Researcher: The target is a rubrerythrin diiron-binding domain-containing protein from unclassified Gammaproteobacteria.

Target sequence: MQKIPSYVQSLNNLANAELGGQQLFEKWAEKTSNIKLRDVLRFVAVREAEHSWAFRKRLEELGFCMETSPNPAVKKLKRLMASRATDEEKFQAFGIGVKSKSPDGPDGLLRLLADTSIDPQTGSLLGRFICEERDSGRRLVKAYRALKREQNRKKK

Starting minibinder: DRLPENAKVDSVEHNPFAGRLQVLVVIDVPAEVLADPAKVEALKRVGLREAEKIARRLGYEFVSMSAWKIPDEDGRASLDVEAVFRLPRGAR

Backbone model:
Amino acid sequence: MQKIPSYVQSLNNLANAELGGQQLFEKWAEKTSNIKLRDVLRFVAVREAEHSWAFRKRLEELGFCMETSPNPAVKKLKRLMASRATDEEKFQAFGIGVKSKSPDGPDGLLRLLADTSIDPQTGSLLGRFICEERDSGRRLVKAYRALKREQNRKKK
Amino acid sequence: DRLPENAKVDSVEHNPFAGRLQVLVVIDVPAEVLADPAKVEALKRVGLREAEKIARRLGYEFVSMSAWKIPDEDGRASLDVEAVFRLPRGAR
């Protein structure tokens, strides 16, 4: 295979990011004592795993292999998720609950989808995952709000 | 070496094509050190200085840093310092 679509590096980065997401949420779920939060984290981790596998498969269909690279930001998050930090501290590491999150305006998946060189099969994959990522975000925000309500009741 | 005994460069991501460098420095300390804001700021500077050694050798300029307190066992903790650097436009 001698074709190199312009978005191949982006797919590789996404596959790695989703694998990292799966691992982060799995570690967090193992540490939390909050049963409802654990269930949400495990659900989101399953989605992250599906997305990572789908991007890896798409790379292979295009004739490329997924290449892993060290990511200090992900390693820092993994160290935090595996620690005895509180659930609130872990949520804050993702920027969840305290402020509206708008990292670059349109999310990264949507920006990639706007690349006119993307083939229809890759575009279809991105479209589905944008919806799933937004739903996962809403579930995590809901879990954070429930955590804060419980903390406020204990405070009296 | 000038690396403090309790500070280690844990990982480096260098993408020369994107002109991006990220460095994670882990600083292992007693947990009570992290309760003092002045000491935390000093440790952030230590972490940044260690990361800058790598960036300087490669010609990269500082963009941003972040730090997190990570509790550990037996009264230990770490300050994890992540620094992000970029290659100056003209040095590509």
């Amino acid at each position: 295979m001698q074709k190199i679509p312009s978005y191949v590096q982006s797919l590789n980065n996404l596959a790695n990011a989703e694998l990292g997401g799966q691992q982060l949420f799995e570690k967090w779920a193992e540490k939390t004592s909050n049963i409802k939060l654990r269930d949400v984290l495990r659900f989101v981790a399953v989605r992250e795993a599906e997305h990572s596998w789908a991007f890896r498969k798409r790379l292979e269909e295009l004739g490329f292999c997924m290449e892993t690279s060290p990511n200090p930001a992900v390693k820092k998050l993994k160290r935090l998720m595996a620690s005895r930090a509180t659930d609130e501290e872990k949520f804050q590491a993702f920027g969840i609950g305290v402020k509206s999150k708008s990292p670059d305006g349109p999310d990264g998946l949507l920006r990639l989808l706007a690349d006119t060189s993307i083939d229809p099969q890759t575009g279809s994959l991105l479209g589905r995952f944008i919806c799933e990522e937004r739903d996962s975000g809403r579930r995590l925000v809901k879990a954070y709000r429930a955590l804060k309500r419980e903390q406020n009741r204990k405070k009296k | 070496d000038r690396l403090p005994e309790n500070a280690k460069v844990d990982s480096v991501e260098h993408n020369p094509f994107a002109g991006r460098l990220q460095v994670l420095v882990v600083i292992d300390v007693p947990a009570e050190v992290l309760a003092d804001p002045a000491k935390v700021e000093a440790l952030k500077r230590v972490g940044l200085r260690e990361a800058e050694k790598i960036a300087r050798r490669l010609g990269y300029e500082f963009v941003s840093m972040s730090a997190w307190k990570i509790p550990d066992e037996d009264g230990r903790a770490s300050l994890d310092v992540e620094a992000v650097f970029r290659l100056p436009r003209g040095a590509r």

Modeller: Every structure and outcome here is a computed prediction, and no affinity is measured.

Researcher: Evaluate the effect of the binder changes Trp68→Phe + Pro71→Ala on affinity.

Modeller: Predicted affinity decreases, so the starting design remains the incumbent. Both positions lie on the binder's third strand. Neither design has a reliable pose, so contacts cannot explain the drop.

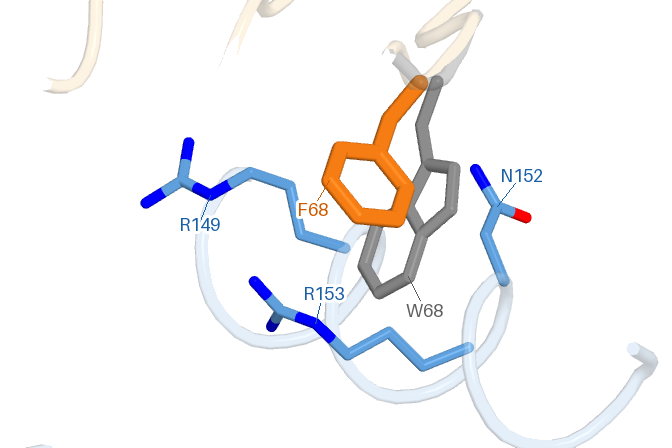
Trp68→Phe near target Arg149, Asn152 and Arg153 (blue), with the old side chain gray, the new one orange and the old binder overlaid on the new pose. Only one of the repeated predictions is pictured each time, with dashes for its possible hydrogen bonds; a bond that most other predictions lack is treated as absent in the text.

Researcher: Is Glu13→Ala + Leu24→Arg expected to enhance or reduce affinity?

Modeller: It is expected to reduce it, and the pair is dropped. It removes an acid from the first strand and puts a charge in place of a hydrophobic side chain on the second. Placement stays uncertain, leaving the cause open.

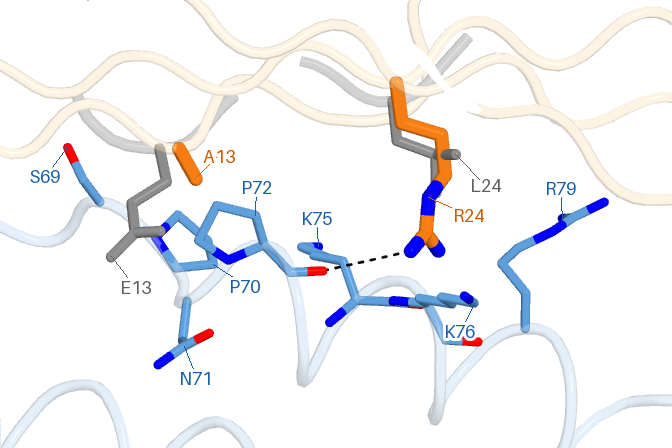
Glu13→Ala + Leu24→Arg near target Pro70, Pro72, Lys75 and Lys76, with the old binder overlaid on the new pose.

Researcher: How does binding shift, if at all, with Trp68→Leu?

Modeller: Predicted binding shifts sharply upward, making this the incumbent. A credible pose emerges, with Leu68 against Lys76 and Leu80 on a target helix. Leucine suits that surface of lysine carbons and hydrophobic side chain, where tryptophan may have been too bulky.

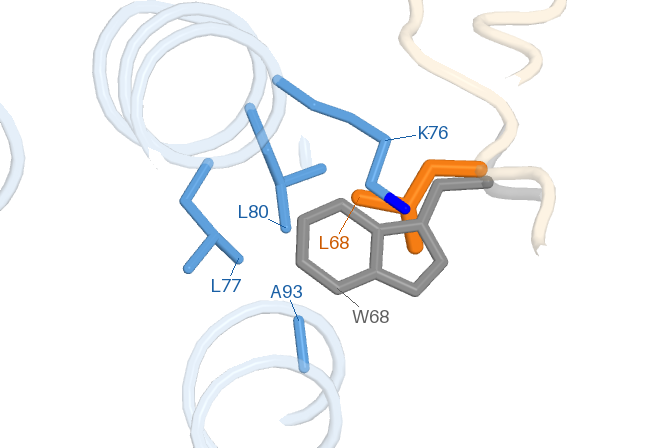
Trp68→Leu with target Lys76, Leu77, Leu80 and Ala93.

Researcher: Estimate whether Gln22→Arg + Ile70→Met improves, impairs or maintains binding.

Modeller: It likely impairs predicted binding severely, and is discarded. In the incumbent, Gln22 on the second strand rests on target Pro72, and Ile70 on the third meets target Arg79 and Leu80. The variant has no dependable pose. Added positive charge could be repelled by this basic helix, or flexible methionine could fit less snugly than isoleucine.

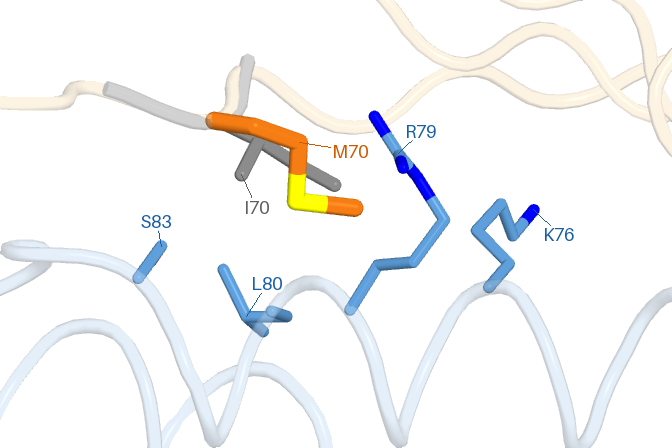
Ile70→Met with target Lys76, Arg79, Leu80 and Ser83.

Researcher: What effect does Val12→Leu + Glu13→Tyr have on affinity?

Modeller: Predicted affinity increases, and both changes carry forward. Leu12, like the valine, only grazes target Pro70 and Pro72. Glu13 lay against those prolines, whereas Tyr13 lies against target Ser69 and Pro72. Binder Ser11 and Glu82 also settle onto Pro72, though Glu82 loses its salt bridge to target Lys76 and binder Asp10 loses packing on target Lys75. An aromatic ring against proline is a plausible benefit, but neither change is isolated.

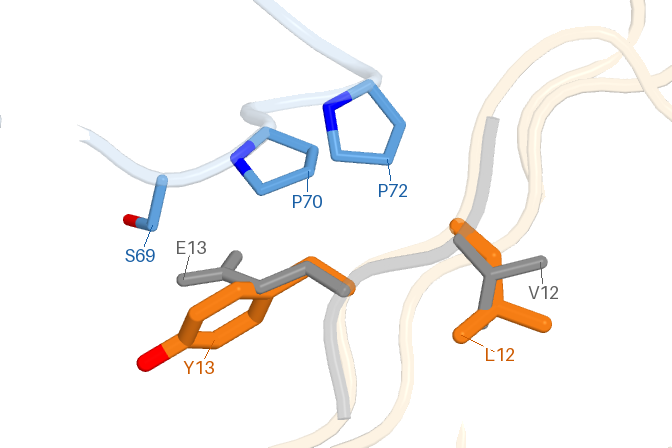
Val12→Leu + Glu13→Tyr with target Ser69, Pro70 and Pro72.

Researcher: Should Pro71→Glu be affinity-enhancing or affinity-reducing?

Modeller: It is expected to be reducing, so proline stays. Pro71 nestles against the target loop of Ser83, Arg84 and Ala85. Glutamate touches only Arg84, adding a salt bridge and a backbone hydrogen bond there. Binder Glu73 gains a salt bridge to target Lys31, while Ile70 loses target Arg79. The new polar bonds apparently cannot replace proline's broader fit.

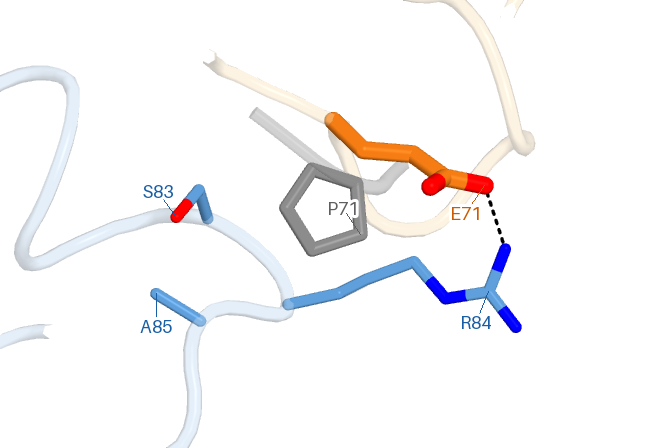
Pro71→Glu with target Ser83, Arg84 and Ala85.

Researcher: Can you tell me how binding shifts with Ile70→Glu + Ser78→Asp?

Modeller: It shifts far downward in the prediction, and the incumbent holds. Ile70 covered target Arg79 and Leu80, and Ser78 on the fourth strand hydrogen-bonded to Arg79. With the acids, the pose becomes unreliable. They might seem to suit arginine, but placing a charge against Leu80 may be costly. Either change could be responsible.

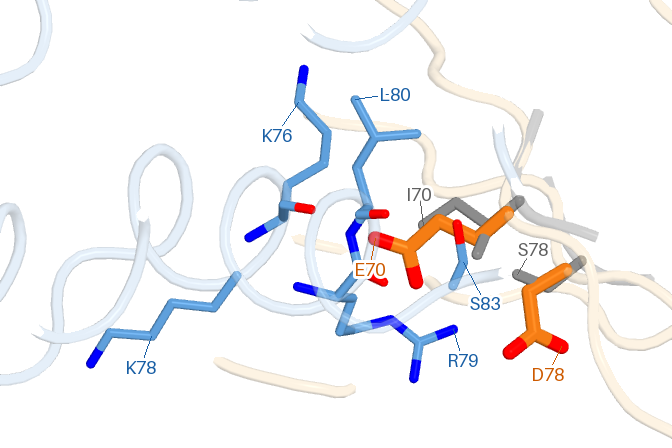
Ile70→Glu + Ser78→Asp overlaid on the earlier pose, with target Lys76, Arg79 and Leu80.

Researcher: Does Pro71→Met improve, impair or maintain binding?

Modeller: It likely impairs modelled binding greatly, and is rejected. Methionine packs and forms a backbone hydrogen bond with target Arg84, but gives up Ser83 and Ala85. Binder Ser11 and Glu82 leave target Pro72, and salt bridges gained elsewhere do not rescue it. With both a charged and a hydrophobic replacement faring worse, proline's compact, rigid shape seems to matter.

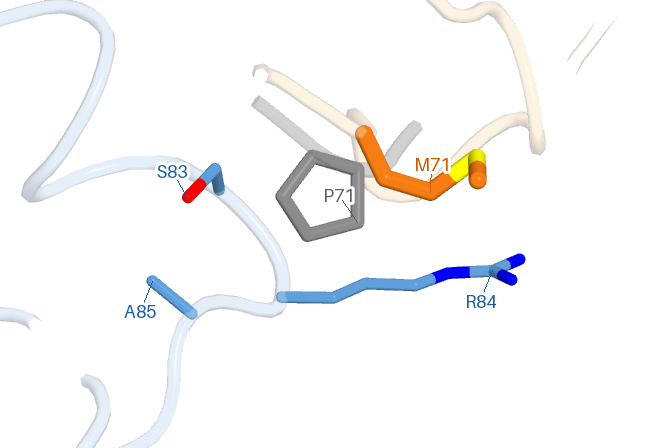
Pro71→Met with target Ser83, Arg84 and Ala85.

Researcher: Evaluate what Leu68→Phe does to affinity.

Modeller: There is no discernible effect on predicted affinity, so leucine stays. Phenylalanine keeps target Lys76 and Leu80 and also reaches Leu77 and Ala93. The patch evidently accommodates this ring without rewarding the extra contact.

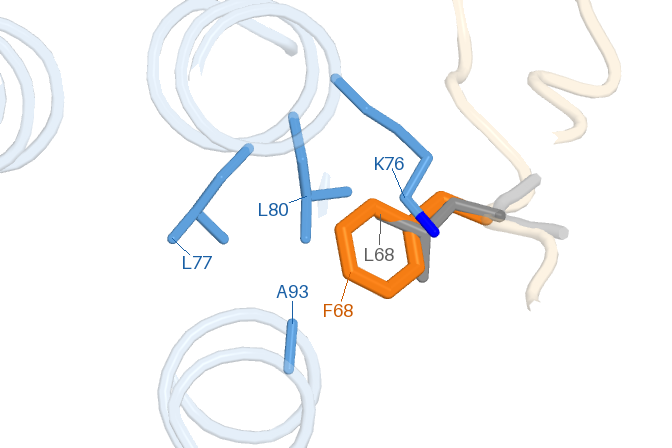
Leu68→Phe with target Lys76, Leu77, Leu80 and Ala93.

Researcher: Would you expect Asp10→Tyr to enhance or reduce affinity?

Modeller: It is expected to reduce it greatly, and the incumbent stands. Asp10, on the first strand, forms a salt bridge with target Lys75. Tyrosine leans on Lys75 and Arg79 without balancing their charge. The pose moves, and binder Leu68 comes off target Leu80, suggesting that the bridge helps hold the binder in register.

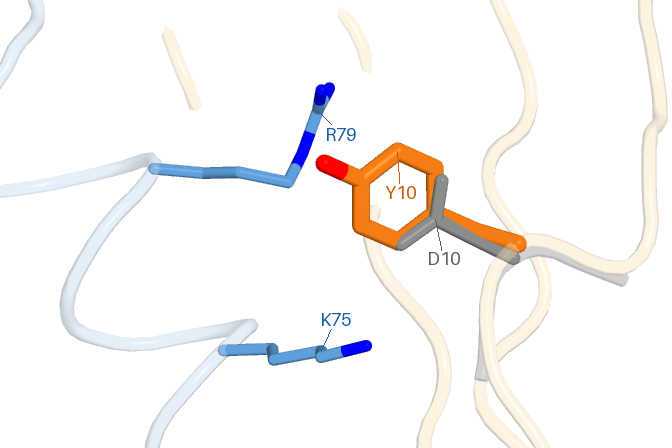
Asp10→Tyr with target Lys75 and Arg79.

Researcher: Which way, if any, does binding shift with Leu68→Phe + Glu73→Trp?

Modeller: Predicted binding doesn't shift appreciably, and neither change is kept. Phe68 again extends to target Leu77 and Ala93. Trp73 lies against target Arg84, which the glutamate scarcely reached, while binder Pro71 gains a backbone hydrogen bond to Arg84 and loses target Ser83. Since Phe68 alone is neutral, the tryptophan appears to add little.

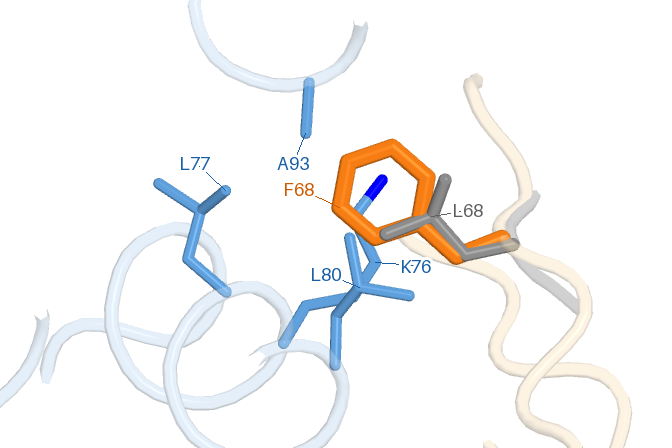
Leu68→Phe in the paired variant, with target Lys76, Leu77, Leu80 and Ala93.

Researcher: Estimate how Asp10→Trp affects binding.

Modeller: It likely impairs predicted binding badly, so aspartate remains. The acid that paired with target Lys75 is gone, and no trustworthy pose results. As with tyrosine, lost charge, added bulk or both may be the cause.

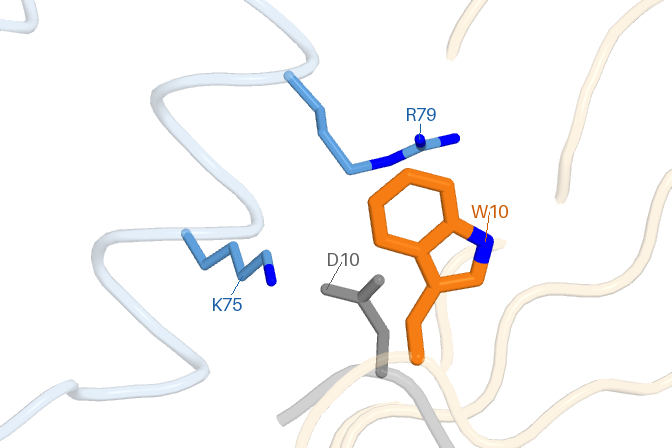
Asp10→Trp with target Lys75 and Arg79.

Researcher: What is the effect of Ser11→Ile + Pro71→Asn on affinity?

Modeller: Predicted affinity decreases steeply, and the pair is set aside. Ser11 sat against target Pro72, and binder Pro71 against the Ser83 to Ala85 loop. The variant cannot be placed with confidence. That fits the earlier cost of replacing proline, though the larger isoleucine may contribute.

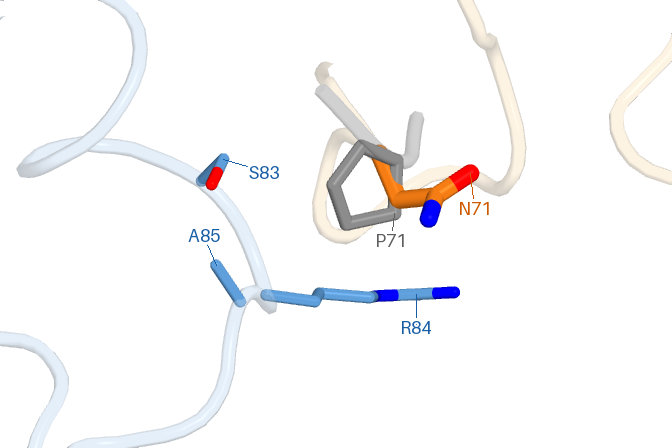
Pro71→Asn overlaid on the earlier pose, with target Ser83, Arg84 and Ala85.

Researcher: Is Asp10→Glu + Asp72→Gln expected to be enhancing or reducing?

Modeller: It is expected to enhance affinity, and becomes the incumbent. Glu10 preserves the salt bridge to target Lys75 and adds packing against it, as does neighbouring Ser11. On the third strand, Asp72 only brushed target Arg84, and Gln72 only brushes Arg79. The contacts point to the longer acid, but the credit cannot be separated.

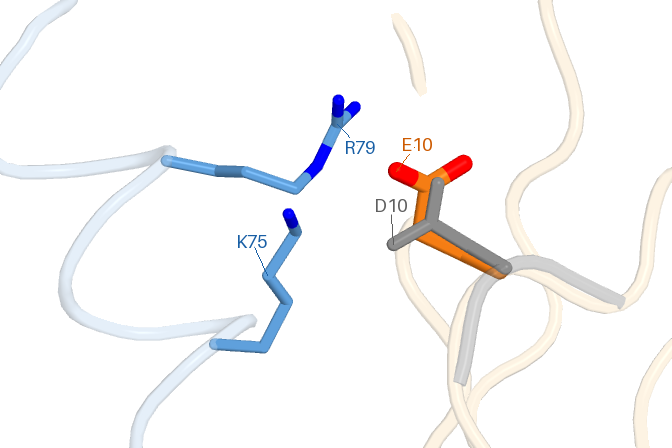
Asp10→Glu with target Lys75 and Arg79.

Researcher: How does binding shift with Asp80→Phe?

Modeller: Modelled binding shifts strongly downward, so the change is not kept. Asp80, on the fourth strand, touches target Lys76 and forms a salt bridge with Arg79. Phenylalanine contacts both but cannot pair with their charges. Binder Glu10 and Glu82 pick up bridges to Arg79 and Lys76 respectively, yet binder Ser11, Val26 and Leu68 each lose packing. This basic spot seems to favor an acid over a bulky ring.

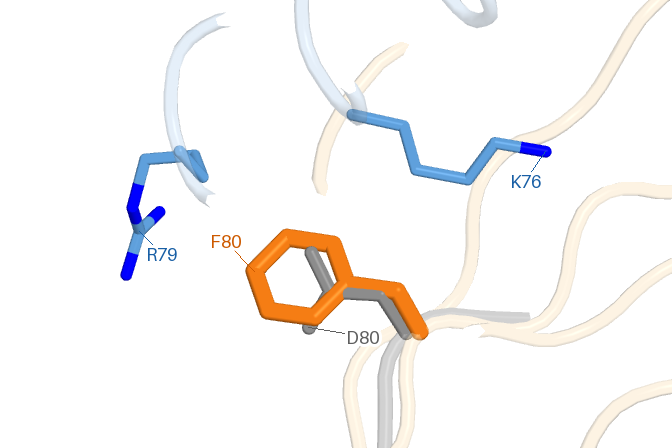
Asp80→Phe with target Lys76 and Arg79.

Researcher: Which design comes out best overall?

Modeller: It carries Asp10→Glu + Val12→Leu + Glu13→Tyr + Trp68→Leu + Asp72→Gln. It has a confident predicted interface and is computed to bind far better than the start.

Final sequence: DRLPENAKVESLYHNPFAGRLQVLVVIDVPAEVLADPAKVEALKRVGLREAEKIARRLGYEFVSMSALKIPQEDGRASLDVEAVFRLPRGAR

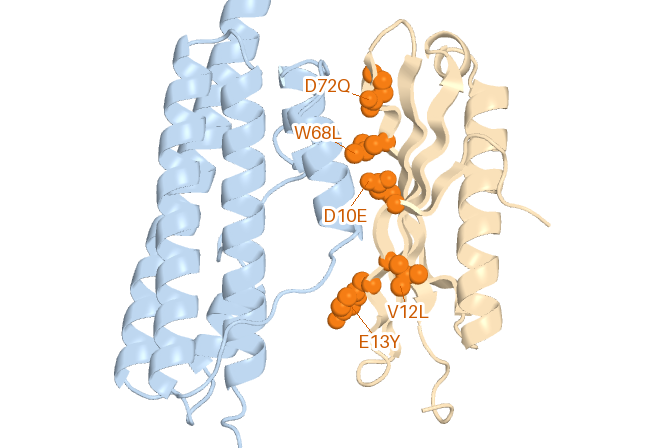
The final complex, with the target pale blue, the binder pale orange and side chains that differ from the start as orange spheres.

Researcher: What does this target want from a binder?

Modeller: The predictions favor a sheet laid across the target's basic helix from Pro72 to Leu80 and its flanking loops. On the binder, they favor leucine or phenylalanine at 68 and isoleucine at 70 around target Leu80, with proline at 71 against the Ser83 to Ala85 loop. Acids at binder 10 and 80 pair with target Lys75 and Arg79, while binder Ser66 and Ser78 hydrogen-bond to target Lys76 and Arg79. Binder Ser11, Tyr13, Gln22, Leu24 and Glu82 surround target Pro72, although their individual worth is unresolved.

The predictions disfavor tryptophan at 68, aromatics in place of the acids at 10 and 80, and the replacements tried for Pro71. Changing Ile70 also looks risky, though that evidence comes only from paired changes.